# Antibody Fv changes against a MazG catalytic core domain

Target sequence: MDKDFDFKLAEPTELQVITRAIWNWANEIMPNRTPADAIKKLSMEEVPELWRSIKENGEVDEGEIADVLILALDICEMSCIDPAEAIHNKMVINMGRRWKFEHGVLQHED

Starting Fv: VH: EVQLQQSGPELVQPGASVKISCKTSGYPFNRQNIHWVKQSHGKSLEWIGGIRIKNDKTSYKQSFKDKATLTVDKSSSTAYMELNSLTSEDSAVYYCATHHHMYWGQGTLVTVSA VL: DILLTQSPAILSVSPGERVSFSCRASQSLKYGLHWFQQRINGSPRLLIEYISVKVSGIPSRFSGSGSGTDFTLTINSVESEDIADYYCQQSKKTPLTFGSGTKLEIK

Co-folded model of the target and the binder:
């Protein structure tokens, strides 16, 4: 744990491996894509499709959530963001904040 | 396109110091970890150390702790390695490389004259 | 320190032959084993990362396999441009270490 947060030059995580595999695949078929291209696809296609699976079938579709995750991780790699580190850092912040429920989701106060 | 451009060859006298630069382009510099690698003539690659640009944290191979100093200049997107107290054993090609070993500089030849 | 042992030191093969490079680690590696190519007068070039993930732009004839302490880089049908030194490198723990390399020669 301590070496992961002090210096991230070694000891790859499974999430890093998956992220790199996704990026290498996407880079072979769409080498000129940008983070903006991926964000557009995420917002205009994948998130609406995920929403439809809930509205139509009453549950989260595994394939649709996988598509969301794949795009998010590709965006991380294109932007040189370590997803495990980014999530960890954000969760440390989240656990120190005050929260409220609004419309079925957590909202931070301020 | 991502490029790591290293400074040119150095010919130096024993006891001197040298500072090698590694300028990056085409990539978010502040999110990189930069590694430095030594390759003596006819020998394998040897990791010297690395620097996490986000927070300037460094890690060194023990044998290089008193030999090498890694720094960065965020405004020019350039990483530096300074080698001190040079001897003939420091004569080598030195490479910088990015996080995940995807991109390498062209190498900098350092020759310590006899 | 994690020692990487590459064998043999030299592989000499004919064009079109299948060739395998061996890398053995002194302790079990999880995902952190990578393969580099270095042509004469060139910089190292990443071929395979995380044991078996082929890097974008690397020809399909290259593949990696292995687990634990035993790892293999394979060229399915060697071409003349593959004349180079090949290194394995571990990233499980610092200090990062490289194997001593295997030189590929074409008969």

The target was a marine sediment metagenome protein containing a putative MazG NTP pyrophosphohydrolase catalytic core. Every structure here was computed, and each statement about binding rests on a prediction rather than a measurement. Antibody residues carry HC (heavy chain) or LC (light chain), numbered sequentially along each chain; unprefixed residues are the target's.

The site comprised a loop from D6 to T13, a helical face from E14 to E28, and a patch from E77 to E85. Initially the LC lay along the helix, while HC CDR-H1 met S79 to I81 and CDR-H2 reached F7 and E85. Each round was built on, and compared with, the best design so far, the incumbent.

## Round 1: LC Y to L at position 31 and L to T at position 96

LC Y31 packed against P12, T13, E14 and V17; LC L96 had no steady contact. The predicted effect was negative, and the starting design stayed. No reliable pose emerged, but leucine may have covered less of that surface than the ring did.

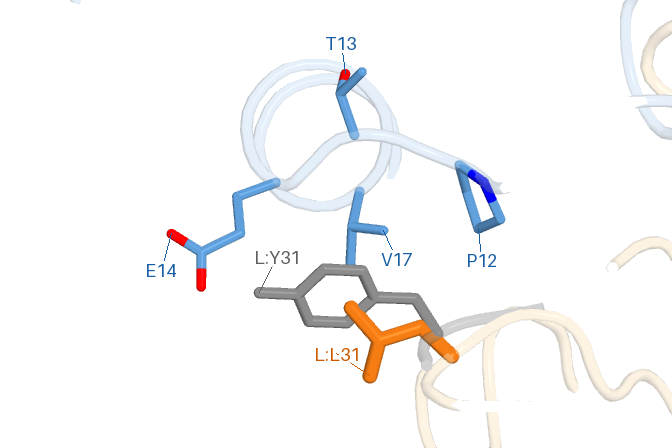
LC Y to L at position 31 beside P12, T13, E14 and V17, with the old side chain gray, the new one orange and target residues blue. These views use one predicted model apiece and draw its polar contacts as dashes; only those that persist from model to model count as bonds in the text.

## Round 2: HC R to F at position 52; LC G to N at position 32

HC R52 lay against F7 and formed a salt bridge with E85, while LC G32 grazed P12. Computed binding went down sharply, leaving no trustworthy pose. Either losing the charge pair or putting a side chain on the glycine could have been responsible.

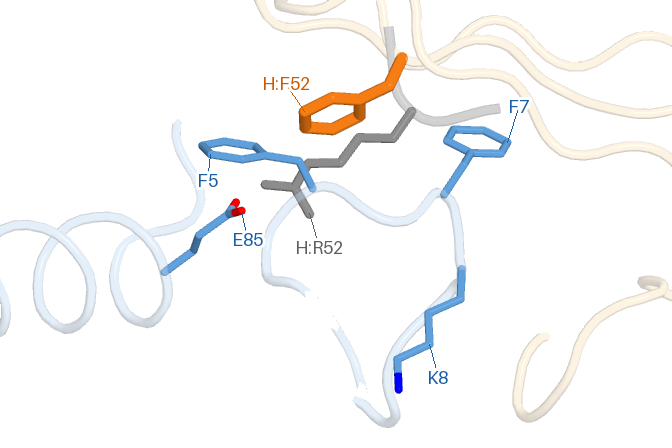
HC R to F at position 52, with F5, F7, K8 and E85.

## Round 3: LC E to S at position 49 and K to A at position 54

LC E49, a framework residue, paired with R20 and hydrogen-bonded to N24. LC K54 only skimmed N24 and E28. This variant was predicted to bind worse, and its placement was uncertain. Serine, short and neutral, probably could not replace the acid beside R20.

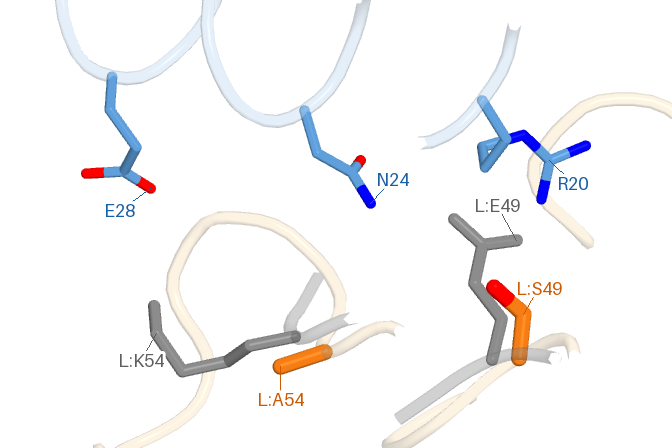
LC E to S at position 49 and K to A at position 54, with R20, N24 and E28.

## Round 4: HC Y to L at position 27 and S to R at position 59; LC Y to E at position 50 and T to V at position 94

HC Y27 touched C80, HC S59 touched F7, and LC Y50 covered P12, V17 and R20. LC T94 made no lasting contact. The set was predicted to be deleterious and gave no dependable pose. A charge against nonpolar P12 and V17 was one plausible cost.

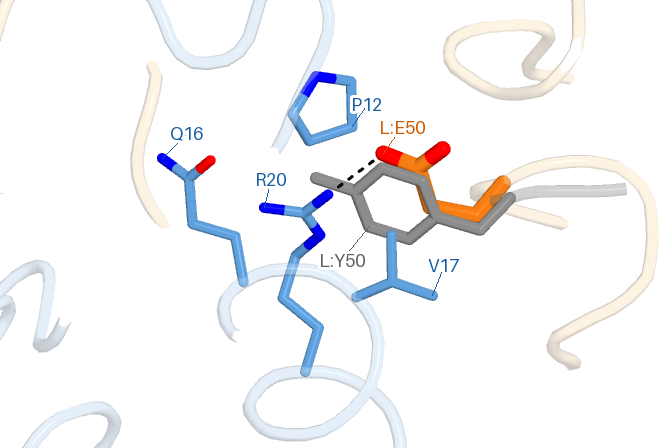
LC Y to E at position 50, with P12, Q16, V17 and R20.

## Round 5: HC P to Y at position 28 and H to R at position 99

HC P28 rested on C80, and HC H99 had no steady partner. Computed binding went up, and the pair became the incumbent. HC Y28 covered both S79 and C80, though HC Y27 lost C80. HC R99 packed on C80 and engaged E77 through a salt bridge and a bond to its backbone. These additions apparently outweighed the nearby like charge of R20.

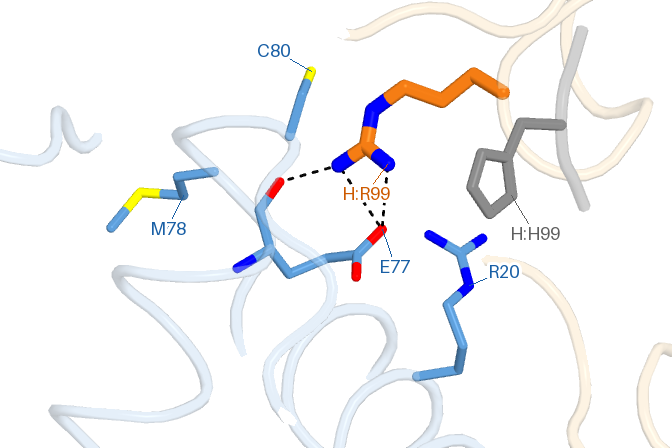
HC H to R at position 99, with R20, E77, M78 and C80.

## Round 6: HC G to N at position 50 and Y to A at position 103; LC Y to R at position 31 and E to N at position 49

HC G50 and HC Y103 brushed F7 and W23, respectively. LC Y31 covered P12 to E14 and V17, and LC E49 held R20 and N24. The predicted effect was strongly negative, with no credible pose. Removing two helix contacts at once may explain it.

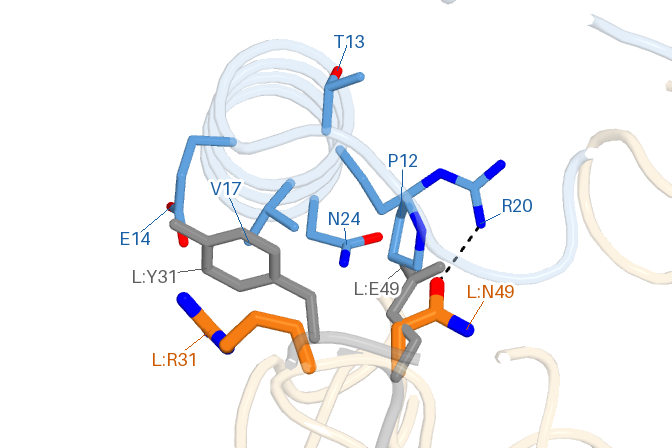
LC Y to R at position 31 and E to N at position 49, with P12, T13, E14, V17, R20 and N24.

## Round 7: HC R to W at position 31; LC Y to N at position 31, G to D at position 32 and S to V at position 91

HC R31 bonded to the S79 backbone and packed along C80 and I81. LC Y31 lay on the start of the helix; LC G32 and LC S91 had glancing contacts around P12. The variant was predicted to bind far worse and could not be placed reliably. Both chains had given up a well-connected residue, which likely contributed.

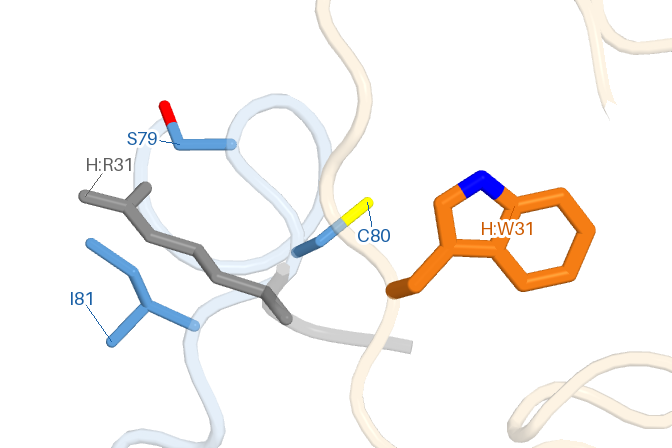
HC R to W at position 31, laid onto the earlier design's pose, with S79, C80 and I81.

## Round 8: HC S to L at position 59; LC Y to F at position 50

HC S59 met F7, and LC Y50 met P12, V17 and R20. The pair was predicted to be neutral and was not kept. LC F50 preserved all three contacts, suggesting that the ring mattered more than its hydroxyl. HC L59 added L9, and LC S91 gained a backbone bond to E11, without a net predicted benefit.

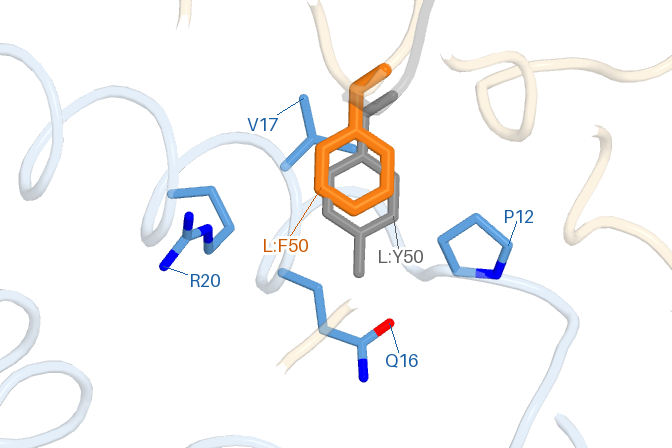
LC Y to F at position 50, with P12, Q16, V17 and R20.

## Round 9: HC H to S at position 100; LC T to W at position 94

HC H100 packed against R20, while LC T94 just reached L9. Computed binding held about level, so the incumbent stayed. LC W94 spread over F7, L9 and A10 and bonded to the F7 backbone. HC S100 nearly lost R20, and LC S56 lost its bond to N27, so gains and losses may have cancelled.

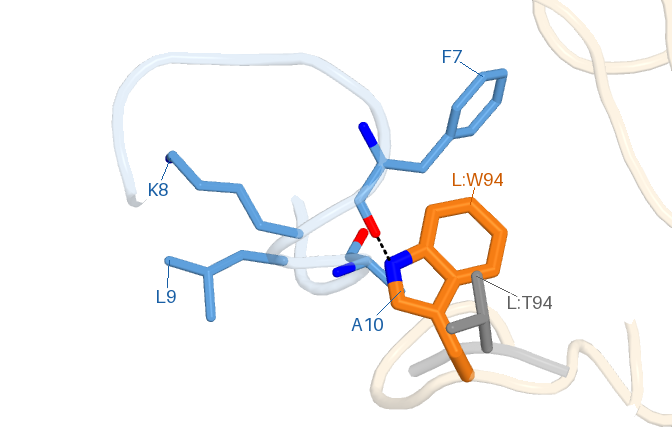
LC T to W at position 94, with F7, K8, L9 and A10.

## Round 10: HC R to Q at positions 31 and 52

HC R31 held S79 to I81, and HC R52 paired with E85. Predicted binding fell steeply, and no pose was convincing. Glutamine is shorter and uncharged, which may have suited this acidic target poorly, but the two changes could not be separated.

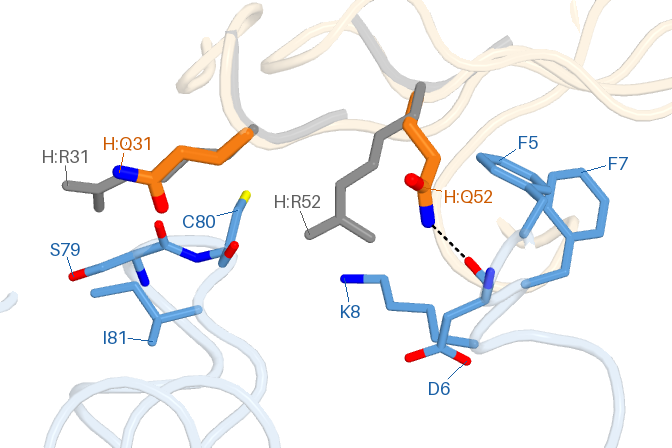
HC R to Q at positions 31 and 52, with F5 to K8 and S79 to I81.

## Round 11: HC R to P at position 31, I to T at position 34 and Y to F at position 103; LC G to R at position 32

HC R31 gripped S79 to I81, and HC I34 had no stable contact. HC Y103 skimmed W23, and LC G32 skimmed P12. Together the changes were predicted to be highly deleterious, and the pose was unresolved. Proline cannot donate a hydrogen bond, and arginine may have crowded the glycine's space.

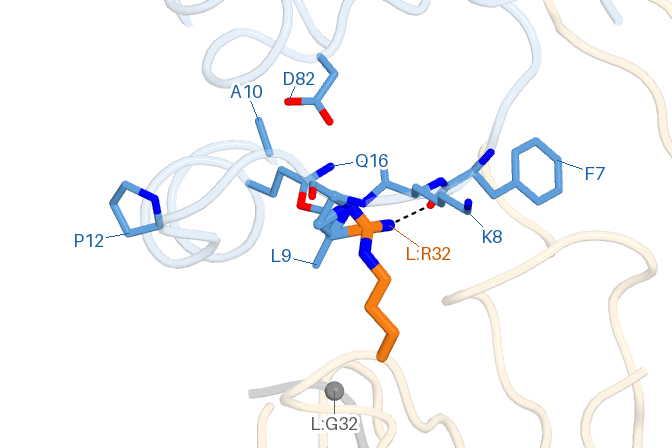
LC G to R at position 32, with F7 to A10, P12, Q16 and D82.

## Round 12: HC N to T at position 33 and R to Y at position 52

HC N33 grazed F7, and HC R52 formed the E85 salt bridge. The pair was predicted to bind better and was carried forward. HC Y52 packed on F5 and K8 and hydrogen-bonded to K8. HC T33 and HC W47 reached L9, HC K57 reached F5, and LC S91 bonded to the E11 backbone.

Broader loop coverage apparently compensated for the lost salt bridge. This made the LC glycine change a stronger suspect in round 2, although phenylalanine there also lacked tyrosine's hydroxyl.

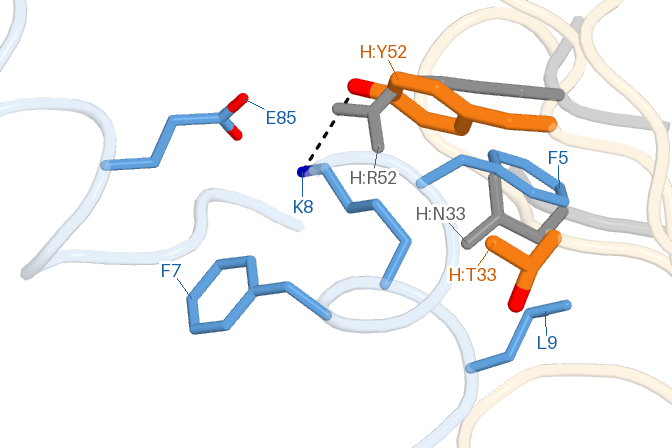
HC N to T at position 33 and R to Y at position 52, with F5, F7, K8, L9 and E85.

## Round 13: HC Q to G at position 32 and R to M at position 99; LC G to T at position 32 and K to H at position 93

HC R99 paired with E77 and packed on C80. HC Q32, LC G32 and LC K93 lightly touched C80, P12 and A10, respectively. Computed binding dropped heavily, without a usable pose. Methionine could not keep the charge pair, and the LC glycine had again been replaced; either may have hurt.

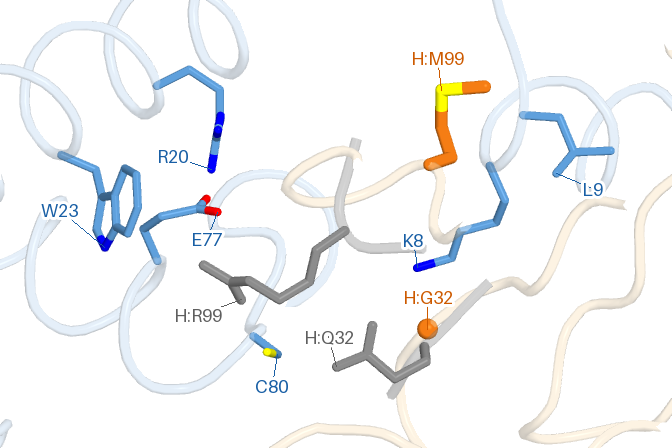
HC Q to G at position 32 and R to M at position 99, laid onto the earlier design's pose, with K8, L9, R20, W23, E77 and C80.

## Round 14: HC Y to K at position 28; LC S to M at position 56, S to G at position 91 and T to N at position 94

HC Y28 covered S79 and C80. LC S56 bonded to N24 and N27, LC S91 to the E11 backbone, and LC T94 to D6 while touching L9. A large negative effect was predicted. With four contacts altered and no firm pose, the cause remained open.

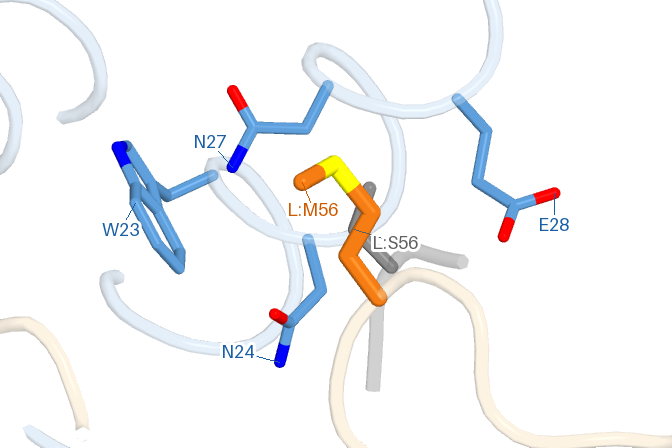
LC S to M at position 56, with W23, N24, N27 and E28.

## Round 15: HC R to M at position 31, S to G at position 59 and R to Q at position 99; LC T to V at position 94

HC R31 held S79 to I81, HC S59 touched F5, and HC R99 met E77 and C80. LC T94 contacted D6 and L9. Computed binding went down. HC M31 retained only C80, HC G59 scarcely reached the loop, and HC Q99 bonded to the K8 backbone instead of E77. LC V94 kept its packing but lost the D6 bond. The loss of polar links probably contributed.

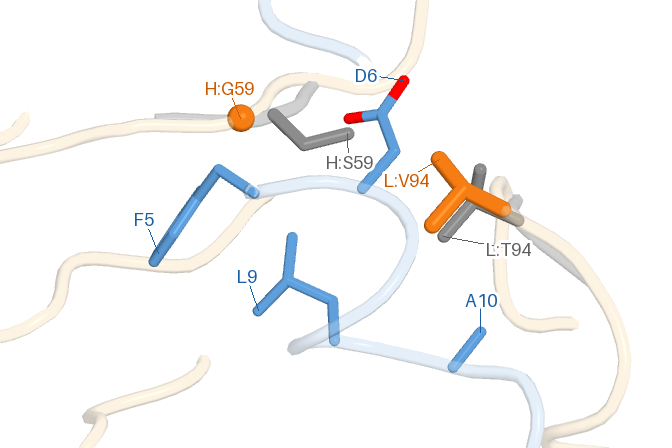
HC S to G at position 59 and LC T to V at position 94, with F5, D6, L9 and A10.

## Round 16: HC H to W at position 35 and Y to P at position 52; LC V to I at position 55 and S to I at position 56

HC H35 touched L9, and HC Y52 engaged F5 and K8. LC V55 brushed N24, while LC S56 bonded to N24 and N27. The variant was predicted to bind much worse, with no reliable placement. Proline may have distorted CDR-H2, and the new isoleucines may have crowded the helix.

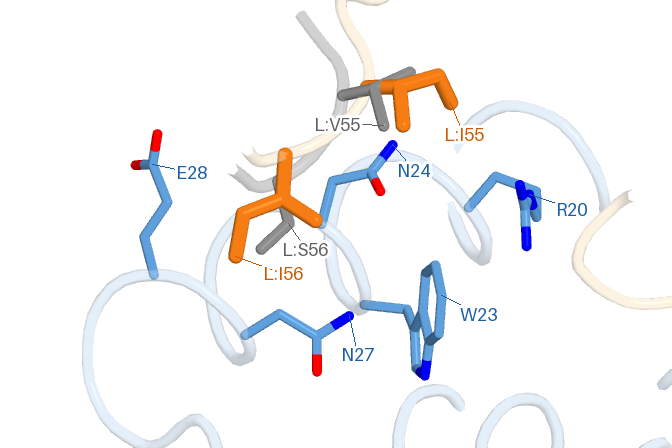
LC V to I at position 55 and S to I at position 56, with R20, W23, N24, N27 and E28.

## Round 17: HC N to H at position 30 and M to D at position 102; LC V to I at position 53 and T to L at position 94

HC N30 had no steady contact, and HC M102 lay on W23. LC V53 touched A21 and N24; LC T94 engaged D6 and L9. The set was predicted to be beneficial and replaced the incumbent.

HC D102 formed a salt bridge with R20, LC I53 extended to V17, and LC L94 packed on L9 and A10. HC H30 still had no partner, and HC Y52 moved from F5 and K8 to F7 and E85. A second acid at R20 and fuller nonpolar packing were plausible causes, though neither was isolated.

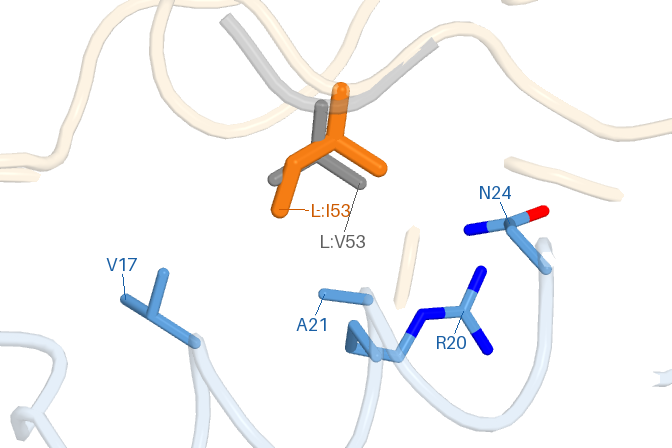
LC V to I at position 53, with V17, R20, A21 and N24.

## Round 18: HC Y to N at position 28, T to I at position 33 and Y to M at position 52; LC S to Q at position 56

HC Y28 covered S79 and C80, and HC T33 grazed F7 and L9. HC Y52 met F7 and bonded to E85, while LC S56 lay against N24, N27 and E28. The predicted effect was negative, and the incumbent stood.

HC N28 kept both partners, HC I33 packed on F5 and L9, and LC Q56 kept the backbone bond to N24. HC M52 shifted to F5 and K8, and the salt bridges from HC K54 to E85 and HC K57 to D6 disappeared. The added packing probably did not repay those losses.

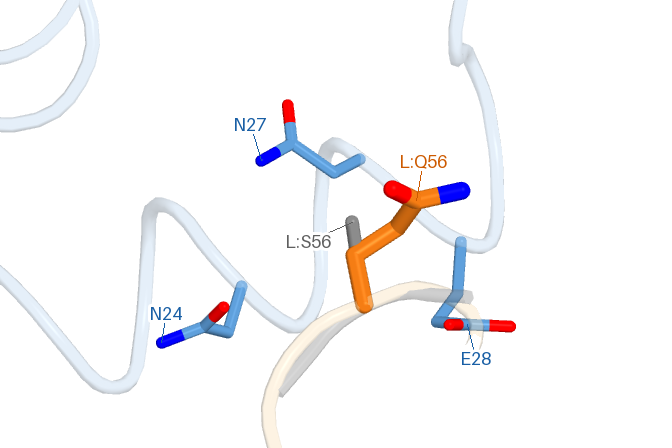
LC S to Q at position 56, with N24, N27 and E28.

## The overall best design

The round 17 design combined the changes from rounds 5, 12 and 17. It was predicted to bind far better than the start, with a confidently modelled interface.

Final Fv: VH: EVQLQQSGPELVQPGASVKISCKTSGYYFHRQTIHWVKQSHGKSLEWIGGIYIKNDKTSYKQSFKDKATLTVDKSSSTAYMELNSLTSEDSAVYYCATRHHDYWGQGTLVTVSA VL: DILLTQSPAILSVSPGERVSFSCRASQSLKYGLHWFQQRINGSPRLLIEYISIKVSGIPSRFSGSGSGTDFTLTINSVESEDIADYYCQQSKKLPLTFGSGTKLEIK

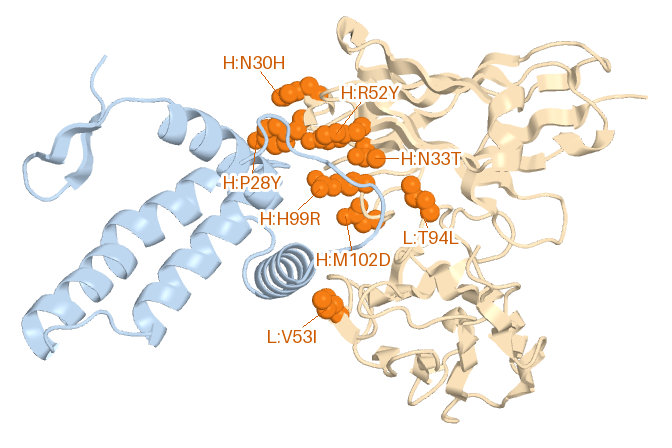
The whole final complex, with the target pale blue, the binder pale orange and side chains that differ from the start as orange spheres.

## What the target wants

On the helix, the predictions favored acids at LC 49 and HC 102 around R20, aromatic rings at LC 31 and LC 50, and isoleucine at LC 53 over V17 and A21. Tyrosine and phenylalanine both appeared acceptable at LC 50.

Around C80, they favored HC Y28 and HC R31. They also favored HC R99, whose acidic partner shifted from E77 to D82 in the final model. At the loop and E85, the preferred combination was tyrosine at HC 52, lysines at HC 54 and HC 57 for E85 and D6, and leucine at LC 94 over L9 and A10. LC S91 and LC K92 added backbone bonds to E11.

The predictions argued against enlarging LC G32 or LC S56, and against replacing HC R31, HC R99, LC Y31 or LC E49. Every variant that did so had lower computed binding, although each carried other changes too, so no single position was shown to be indispensable.